Side-chain swaps in a minibinder against a Chloroflexota DUF167 domain-containing protein

Target sequence: MKPKRLINPQFHNGRGGAAIAVHIKVNAAQDGILRISREGKVYIQLAAKNKSEIDANLVAFVAAFFSVKTHQVELLGNPASNERLVTITGLTTEDLQRKITAAAD

Starting binder, 68 residues: MTDEEAYRRLEEILREIKANEGNLDKQFALLLEAARIIREFRHTKDPKVLDASTRIKKAASDVLAAAQ

Predicted structure:
């Protein structure tokens, strides 16, 4: 009865990458990871207050968290939703898994 | 890769995502490939690539909703 993890590193064209399911809460005092669910969904709070600023704020936060450049981060998903699929390229699978595993319960 | 090739591959990815309902590993891998294409063609003016990219972003939302 254990569902597959939502964090799924993808090795594509000889370069590492991952797709991460993210839930967003806005109007926070500061950006940060709130928790990571058992299934690997990452709950992120963002200081953004305007809908037009959410995605830029999320990209910047994710890039900083994983120590990658913003052009390595792409967001997929309906902009009206509080959920995104976050894709990150050029990150080693080991580093990505290490950061996520250390933060997951 | 050309705009036409990008469009064709994004269309194939959309079909494969639908064909792989219930297989999150495969769907996420397809979406990761799609994201790389969308990034490479971020300055495109080709309406087919723009439309396919929008449909990929919606498909990602559908995959996330089904994964819950």
């Amino acid at each position: 009865m254990k569902p597959k993890r939502l964090i799924n590193p993808q090795f594509h064209n000889g370069r590492g990458g991952a797709a991460i399911a993210v839930h967003i809460k806005v109007n926070a005092a500061q950006d940060g990871i709130l928790r990571i669910s058992r299934e690997g969904k990452v709950y992120i709070q963002l200081a953004a207050k305007n809908k037009s600023e959410i995605d830029a704020n999320l990209v910047a936060f994710v890039a900083a968290f994983f120590s990658v450049k913003t052009h390595q981060v792409e967001l997929l998903g309906n902009p009206a939703s509080n959920e995104r699929l976050v894709t990150i390229t050029g990150l080693t699978t080991e580093d990505l898994q290490r950061k996520i595993t250390a933060a997951a319960d | 890769m050309t705009d036409e090739e990008a469009y064709r591959r994004l269309e194939e990815i959309l079909r494969e995502i639908k064909a792989n309902e219930g297989n999150l590993d495969k769907q996420f891998a397809l979406l990761l490939e799609a994201a790389r294409i969308i990034r490479e063609f971020r300055h495109t003016k080709d309406p087919k690539v723009l439309d396919a990219s929008t449909r990929i972003k919606k498909a990602a939302s559908d995959v996330l909703a089904a994964a819950q």

The site consists mainly of target strands and their adjoining loops. In the starting design, binder helix 2 lays F28, L31, L32 and A35 across a surface that includes target A18, A19, L76, L85 and T87, while its R39 reaches the backbone of target H71. Binder helix 3 rests I56 and A60 on target L76, hydrogen bonds to the G77–N78 loop, and sets its L64 against target A21 and E83–L85.

All structures and outcomes here come from a predictive model, not from binding measurements. Each mutant is built on and compared with the baseline, the best design up to that point, and swaps always refer to binder residues.

(1) K58→Y is expected to help. The lysine, in helix 3, has no steady partner, whereas the tyrosine lies against target N78. A broad ring plausibly covers this loop better than a flexible, charged chain does. Elsewhere, binder L32 trades target Q10 and G17 for F11, and binder D25 loses its backbone hydrogen bond to target N8. The mutant becomes the baseline.

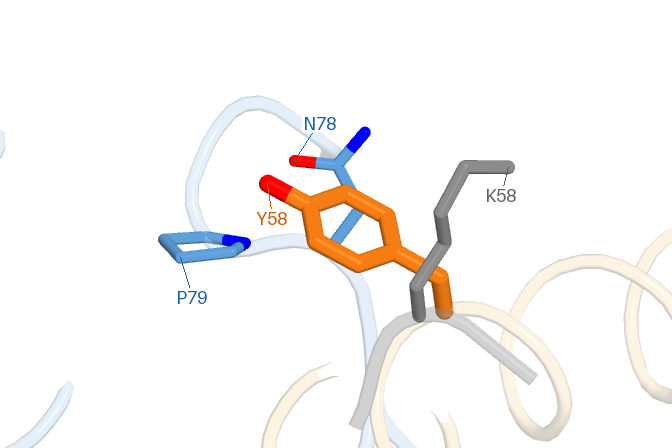
K58→Y beside target N78 and P79, with the old side chain in gray, the new one in orange and target residues in blue. Only one of the repeated predictions is pictured each time, with dashes for its possible hydrogen bonds; a bond that most other predictions lack is treated as absent in the text.

(2) L31→I is far inferior by the score. Leucine at this helix 2 position sits against target L76 and L85, which isoleucine only grazes. The two are equal in size, so the likely problem is shape: isoleucine branches closer to the backbone. Binder I56 also leaves target L76, and a new salt bridge from binder K57 to target E74 does not compensate. L31 stays.

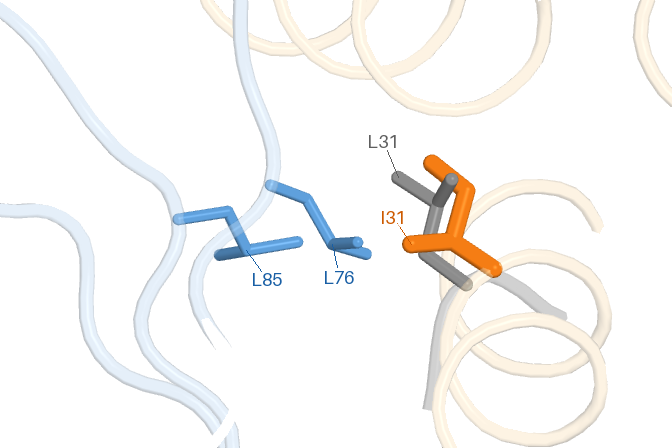
L31→I with target L76 and L85.

(3) L24→M leaves the score about where it was. The leucine, in helix 2, brushes target R5, and the methionine brushes target L6 instead. Neither is closely engaged, which may be why one hydrophobic chain can stand in for the other. Binder L32 regains target G17, but the swap is not carried forward.

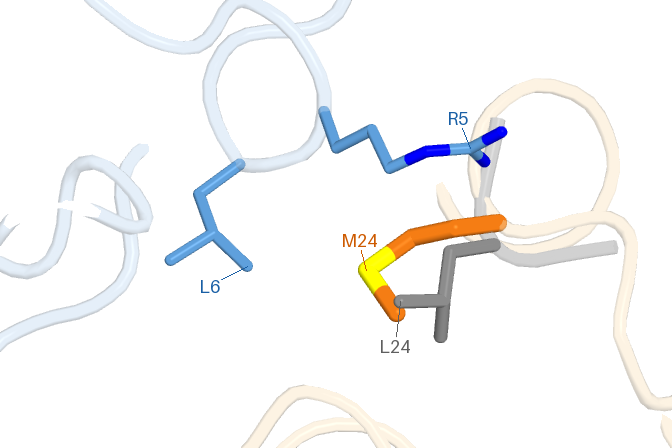
L24→M with target R5 and L6.

(4) F28→R/L32→I/A35→V is expected to hurt greatly. In helix 2, F28 rests on target N8 and L85, while arginine makes only glancing contacts. Binder I32 lacks the leucine's contacts with target A18 and T87, and V35 lacks the alanine's with target E74. The binder shifts, and its L31 comes off target L76 and L85. Putting a charge where a ring covered a hydrophobic residue is a plausible cause, but the swaps cannot be separated. None is kept.

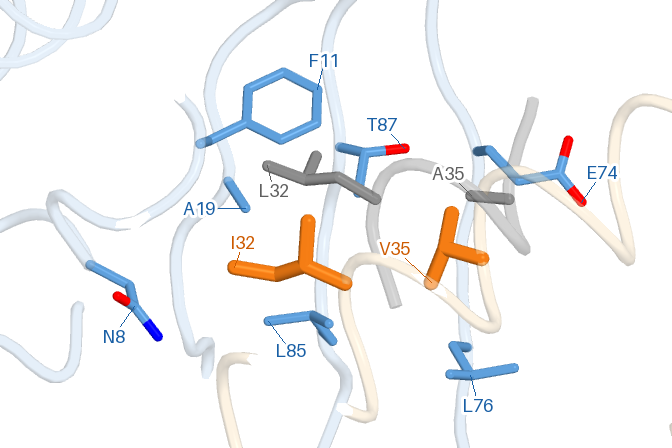
L32→I and A35→V with target N8, F11, A19, E74, L76, L85 and T87.

(5) With A35→H/R36→Q, no appreciable change is expected. Histidine retains the alanine's contacts with target L76 and T87 and adds a hydrogen bond to T87. The arginine touches target T89 but lies near the like-charged target R15; glutamine removes that pairing and meets target F11. Binder L31, however, loses its packing on target L76 and L85. Gains and losses may cancel, and the baseline stands.

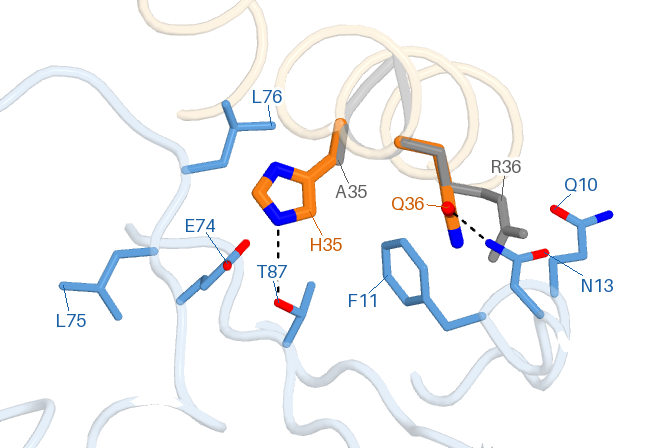
A35→H/R36→Q near target F11, E74, L76 and T87, with the old binder laid onto the new pose.

(6) The L31→I/E33→M mutant is markedly inferior by the score. It cannot be placed reliably on the target, so its contacts are unknown. In the baseline, binder E33 only skims target F11, while L31 lies on target L76 and L85. Since L31→I is damaging alone, it could account for the result without any contribution from the methionine. Both swaps are dropped.

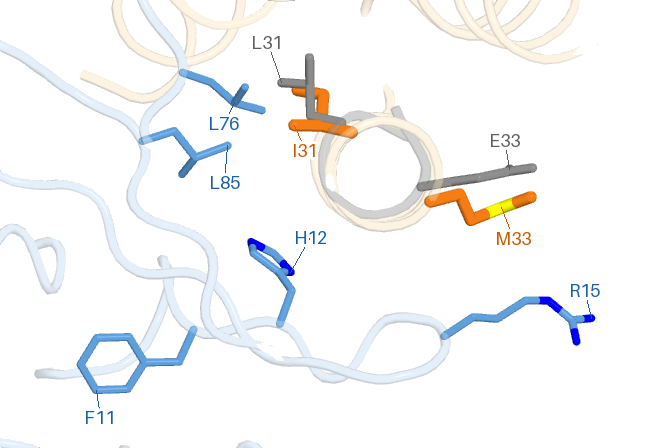
L31→I/E33→M with target F11, H12, R15, L76 and L85.

(7) L32→F/D51→S/L64→M is superior by the score. Phenylalanine keeps the leucine's contacts with target A18 and T87 and exchanges F11 and A19 for G17 and T89. Such small target residues plausibly leave room for a flat ring. In helix 3, position 51 has no steady target contact before or after, and M64 holds target A21, R84 and L85 but not E83. Binder R39 gains target E74, while binder Q68 loses its hydrogen bond to target E83. No single swap can be credited, and all three enter the baseline.

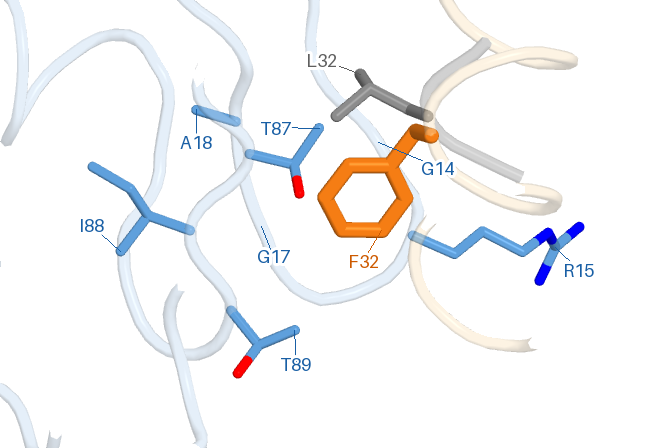
L32→F among target G17, A18, T87, I88 and T89.

(8) By the score, F28→Q/R39→M is much inferior. F28 now lies on target P9 and L85, whereas glutamine only grazes target P9 and Q10. Methionine keeps the arginine's contact with target E74, but its side chain cannot donate the hydrogen bond to the target H71 backbone. Helix 2 thus gives up both a hydrophobic contact and a polar anchor, and either loss could matter. The baseline is unchanged.

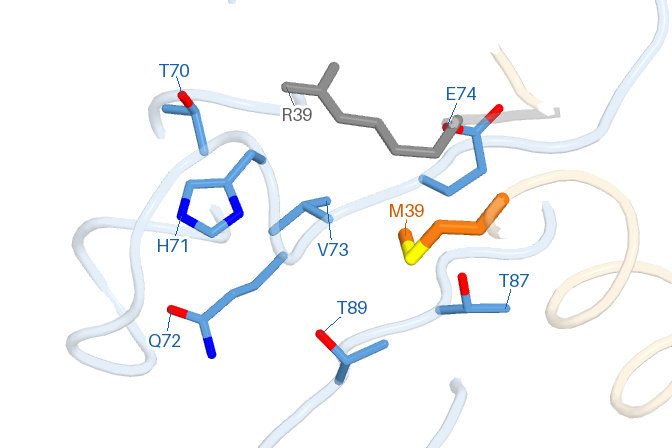
R39→M near target H71, Q72, V73 and E74.

(9) A34→G/Q68→R is expected to help. The C-terminal glutamine makes only faint contact with target K41, while arginine forms a salt bridge with target E83. That attraction may outweigh the nearby positive charge of K41. Position 34, in helix 2, has no steady target contact in either form, though an indirect effect is possible. Along that helix, D25 gains a hydrogen bond to target N8, and F28 moves from target P9 to L6 and N8. The pair is carried forward.

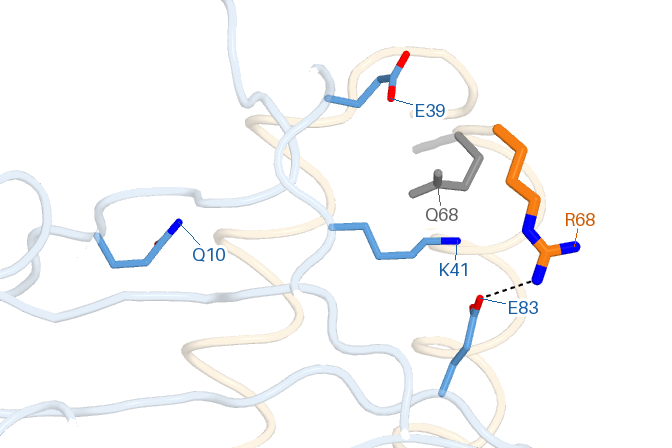
Q68→R with target Q10, E39, K41 and E83.

(10) F32→Y/I38→M/M64→L comes out about level with the baseline. Tyrosine covers nearly the same target patch as phenylalanine, from Q10 to T89, omitting I88. Binder M38 settles onto target L76, which the isoleucine hardly reaches, and L64 recovers contact with target E83. Binder A60 loses target L85. The swaps preserve aromatic or hydrophobic character, which may explain why they are tolerated together. They are not adopted.

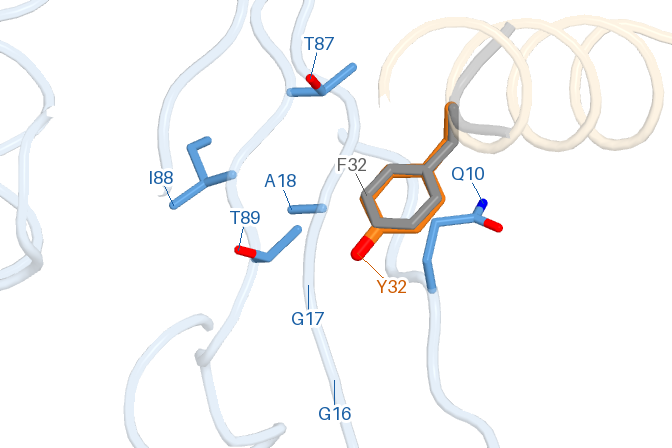
F32→Y among target Q10, G17, A18, T87, I88 and T89.

(11) F32→H/R39→K/K57→M is expected to hurt severely. The pose shifts, and histidine leaves target Q10, G17 and A18 for Q72–E74, hydrogen bonding to target T87. Lysine forms a salt bridge with target E74 in place of the arginine's bond to the H71 backbone. Binder M57 touches target G77 but lacks the earlier backbone hydrogen bond to it. The new polar contacts apparently do not make up for the original seating, and the mutant is set aside.

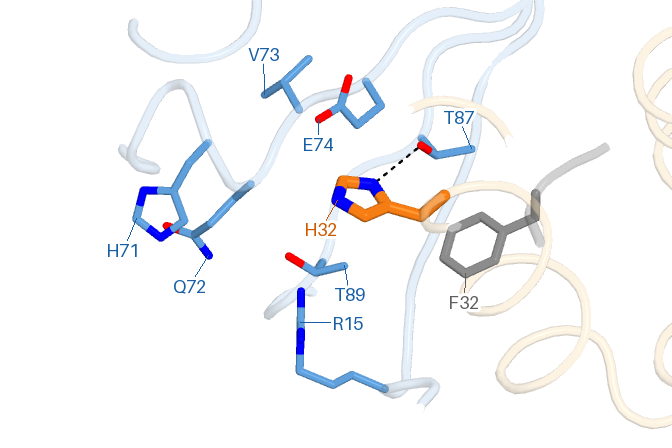
F32→H with target Q72, V73, E74, T87 and T89.

(12) D25→S/F28→M proves far inferior by the score. The shorter serine loses the aspartate's hydrogen bond to target N8. Methionine still meets target L85 and adds F11, but gives up the ring's contacts with target L6, N8 and A19. Binder F32 and I56 lose packing as well. Hydrophobicity alone may be insufficient at position 28, although the lost hydrogen bond could also be responsible. Neither swap is retained.

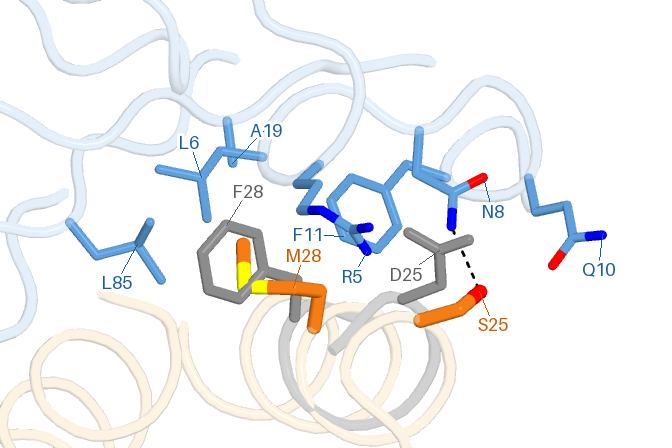
D25→S/F28→M with target L6, N8, Q10, F11, A19 and L85.

(13) L24→E/F32→Q is expected to hurt substantially. In this baseline L24 rests on target R5; glutamate forms no salt bridge with that arginine and merely skims target P9. Glutamine leaves the patch covered by the phenylalanine for target H12 and A19. The binder shifts, with its D25 and F28 also losing contacts. Both swaps replace hydrophobic surface with polar groups, which probably unsettles helix 2. The baseline holds.

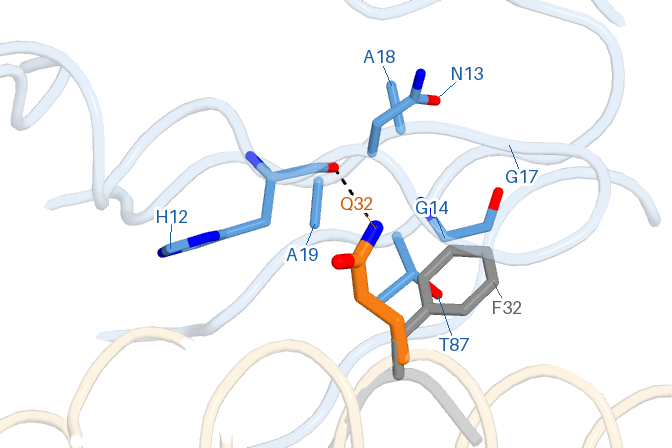
F32→Q near target H12, G17, A18, A19 and T87.

(14) The single swap I56→K is much inferior by the score. Isoleucine in helix 3 lies against target L76, and the lysine mutant has no dependable predicted placement. Its contacts therefore cannot be read, but the cost of burying a charge against a leucine is a reasonable explanation. I56 is kept.

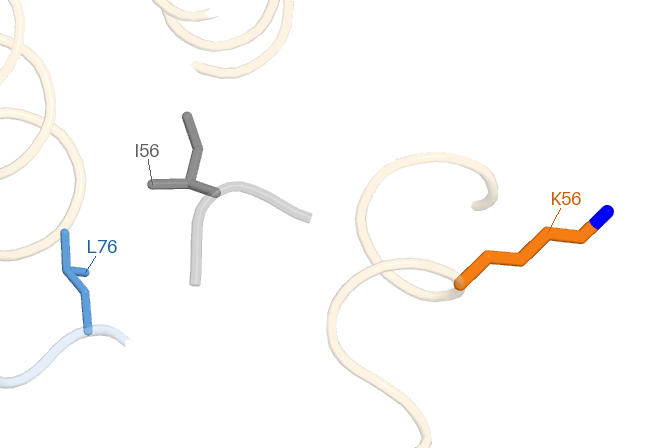
I56→K beside target L76, with the mutant laid onto the earlier design's pose.

(15) S61→L is expected to hurt a great deal. The serine, in helix 3, hydrogen bonds to the backbone of target N78, and with leucine the position of the binder becomes uncertain. Leucine has no hydroxyl and is considerably larger, so it may both remove the bond and crowd the target loop. Serine remains.

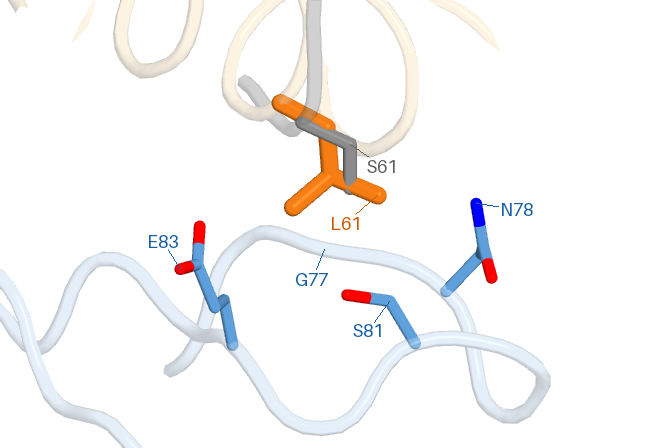
S61→L with target G77, N78, S81 and E83.

(16) L31→M is inferior by a wide margin in the score. Methionine keeps the leucine's contact with target L85 but not with L76, and binder A60 comes off target L85. These changes seem modest for so large an effect. Taken with the isoleucine result, they suggest that the shape of leucine matters here, beyond its hydrophobicity. The swap is discarded.

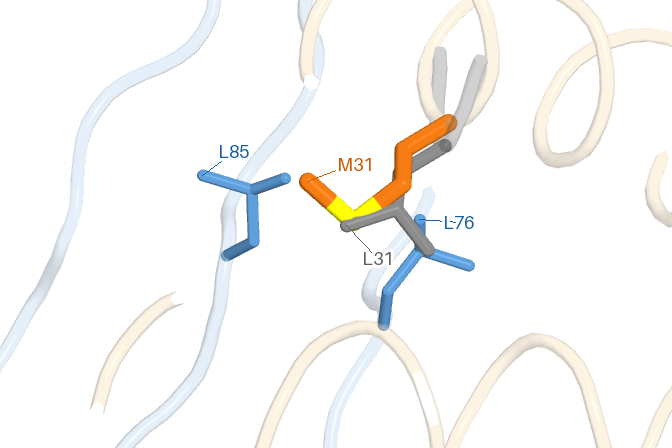
L31→M with target L76 and L85.

(17) F32→H/K57→M/S61→M is expected to hurt. As in mutant 11, the pose shifts and histidine moves toward target Q72–E74, here hydrogen bonding to target T87 and the backbone of H71 and Q72. Binder M57 lacks the backbone bond to target G77, and M61 has no steady contact to replace the serine's bond to target N78. Binder F28 moves from target L6 and N8 to G17 and A18. The swaps shared with mutant 11 may drive the shift, though neither is tested alone. The baseline is retained.

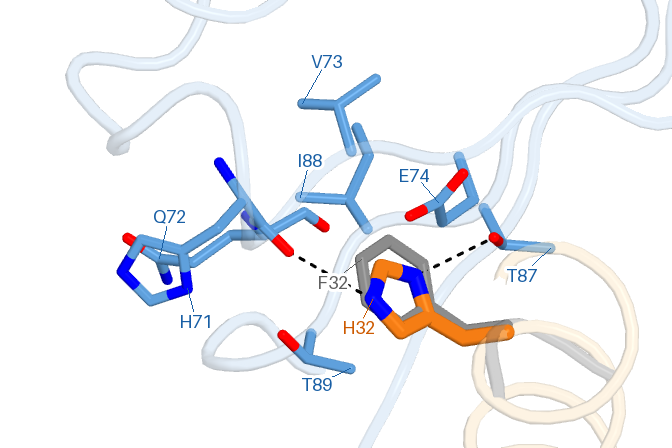
F32→H near target H71–E74 and T87–T89, with the old binder laid onto the new pose.

(18) R39→Q/Y58→T/A67→L is far inferior by the score. Glutamine preserves the hydrogen bond to the target H71 backbone but not the arginine's packing on H71 and E74. Threonine loses the tyrosine's contacts with target N78 and P79, and position 67 touches the target only lightly before and after. Binder F28 and A60 also lose contacts. Removing Y58 probably contributes, given mutant 1, but its share is unknown. These swaps are not kept.

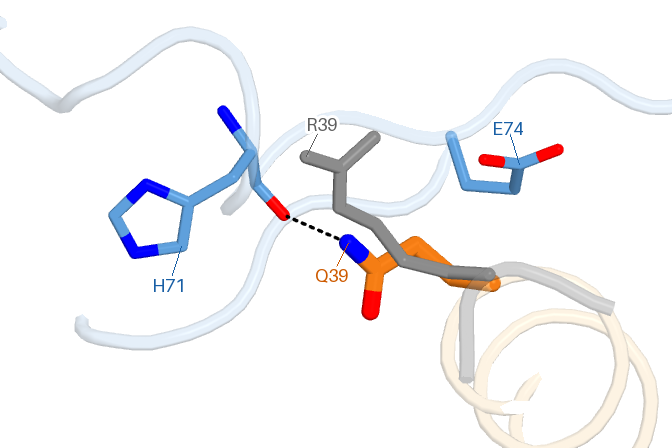
R39→Q with target H71 and E74.

The best design overall is mutant 9, which carries L32→F/A34→G/D51→S/K58→Y/L64→M/Q68→R. It is far superior to the starting binder by the score, and its interface is predicted with confidence.

Final sequence: MTDEEAYRRLEEILREIKANEGNLDKQFALLFEGARIIREFRHTKDPKVLSASTRIKYAASDVMAAAR

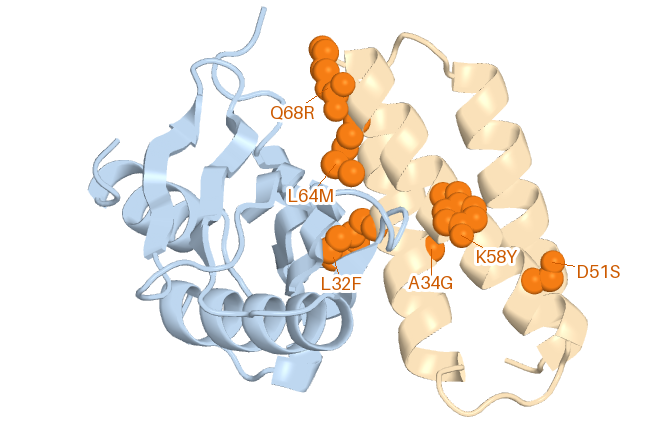
The final complex, with the target in pale blue, the binder in pale orange and side chains that differ from the start as orange spheres.

The predictions favor a binder that covers target L76 and L85 with closely fitting hydrophobic side chains. Single swaps support leucine at binder position 31 and an uncharged residue such as isoleucine at 56, and A35 and A60 pack alongside them. Aromatic rings are favored around this center: F28 over target L6, N8, A19 and L85; F32 over target G17, A18 and T87–T89; and Y58 on target N78 and P79. Of these, only Y58 is isolated by a single swap. Within a combined mutant, tyrosine appears acceptable at 32, and leucine as well as methionine at 64.

At the edges, the favored design keeps polar partners for the target. Binder D25 bonds to target N8, R39 to the target H71 backbone, the K57 backbone to target G77, and the small S61 to the target N78 backbone, while R68 pairs with target E83. Binder G34 and S51 arrive with other swaps and have no demonstrated benefit of their own.

The predictions disfavor isoleucine or methionine at 31, lysine at 56 and a bulky hydrophobic residue at 61. They also disfavor every tested combination that removes the ring at 28, puts histidine or glutamine at 32, or replaces R39. New hydrogen bonds or salt bridges are not expected to compensate when the binder shifts away from its hydrophobic contacts.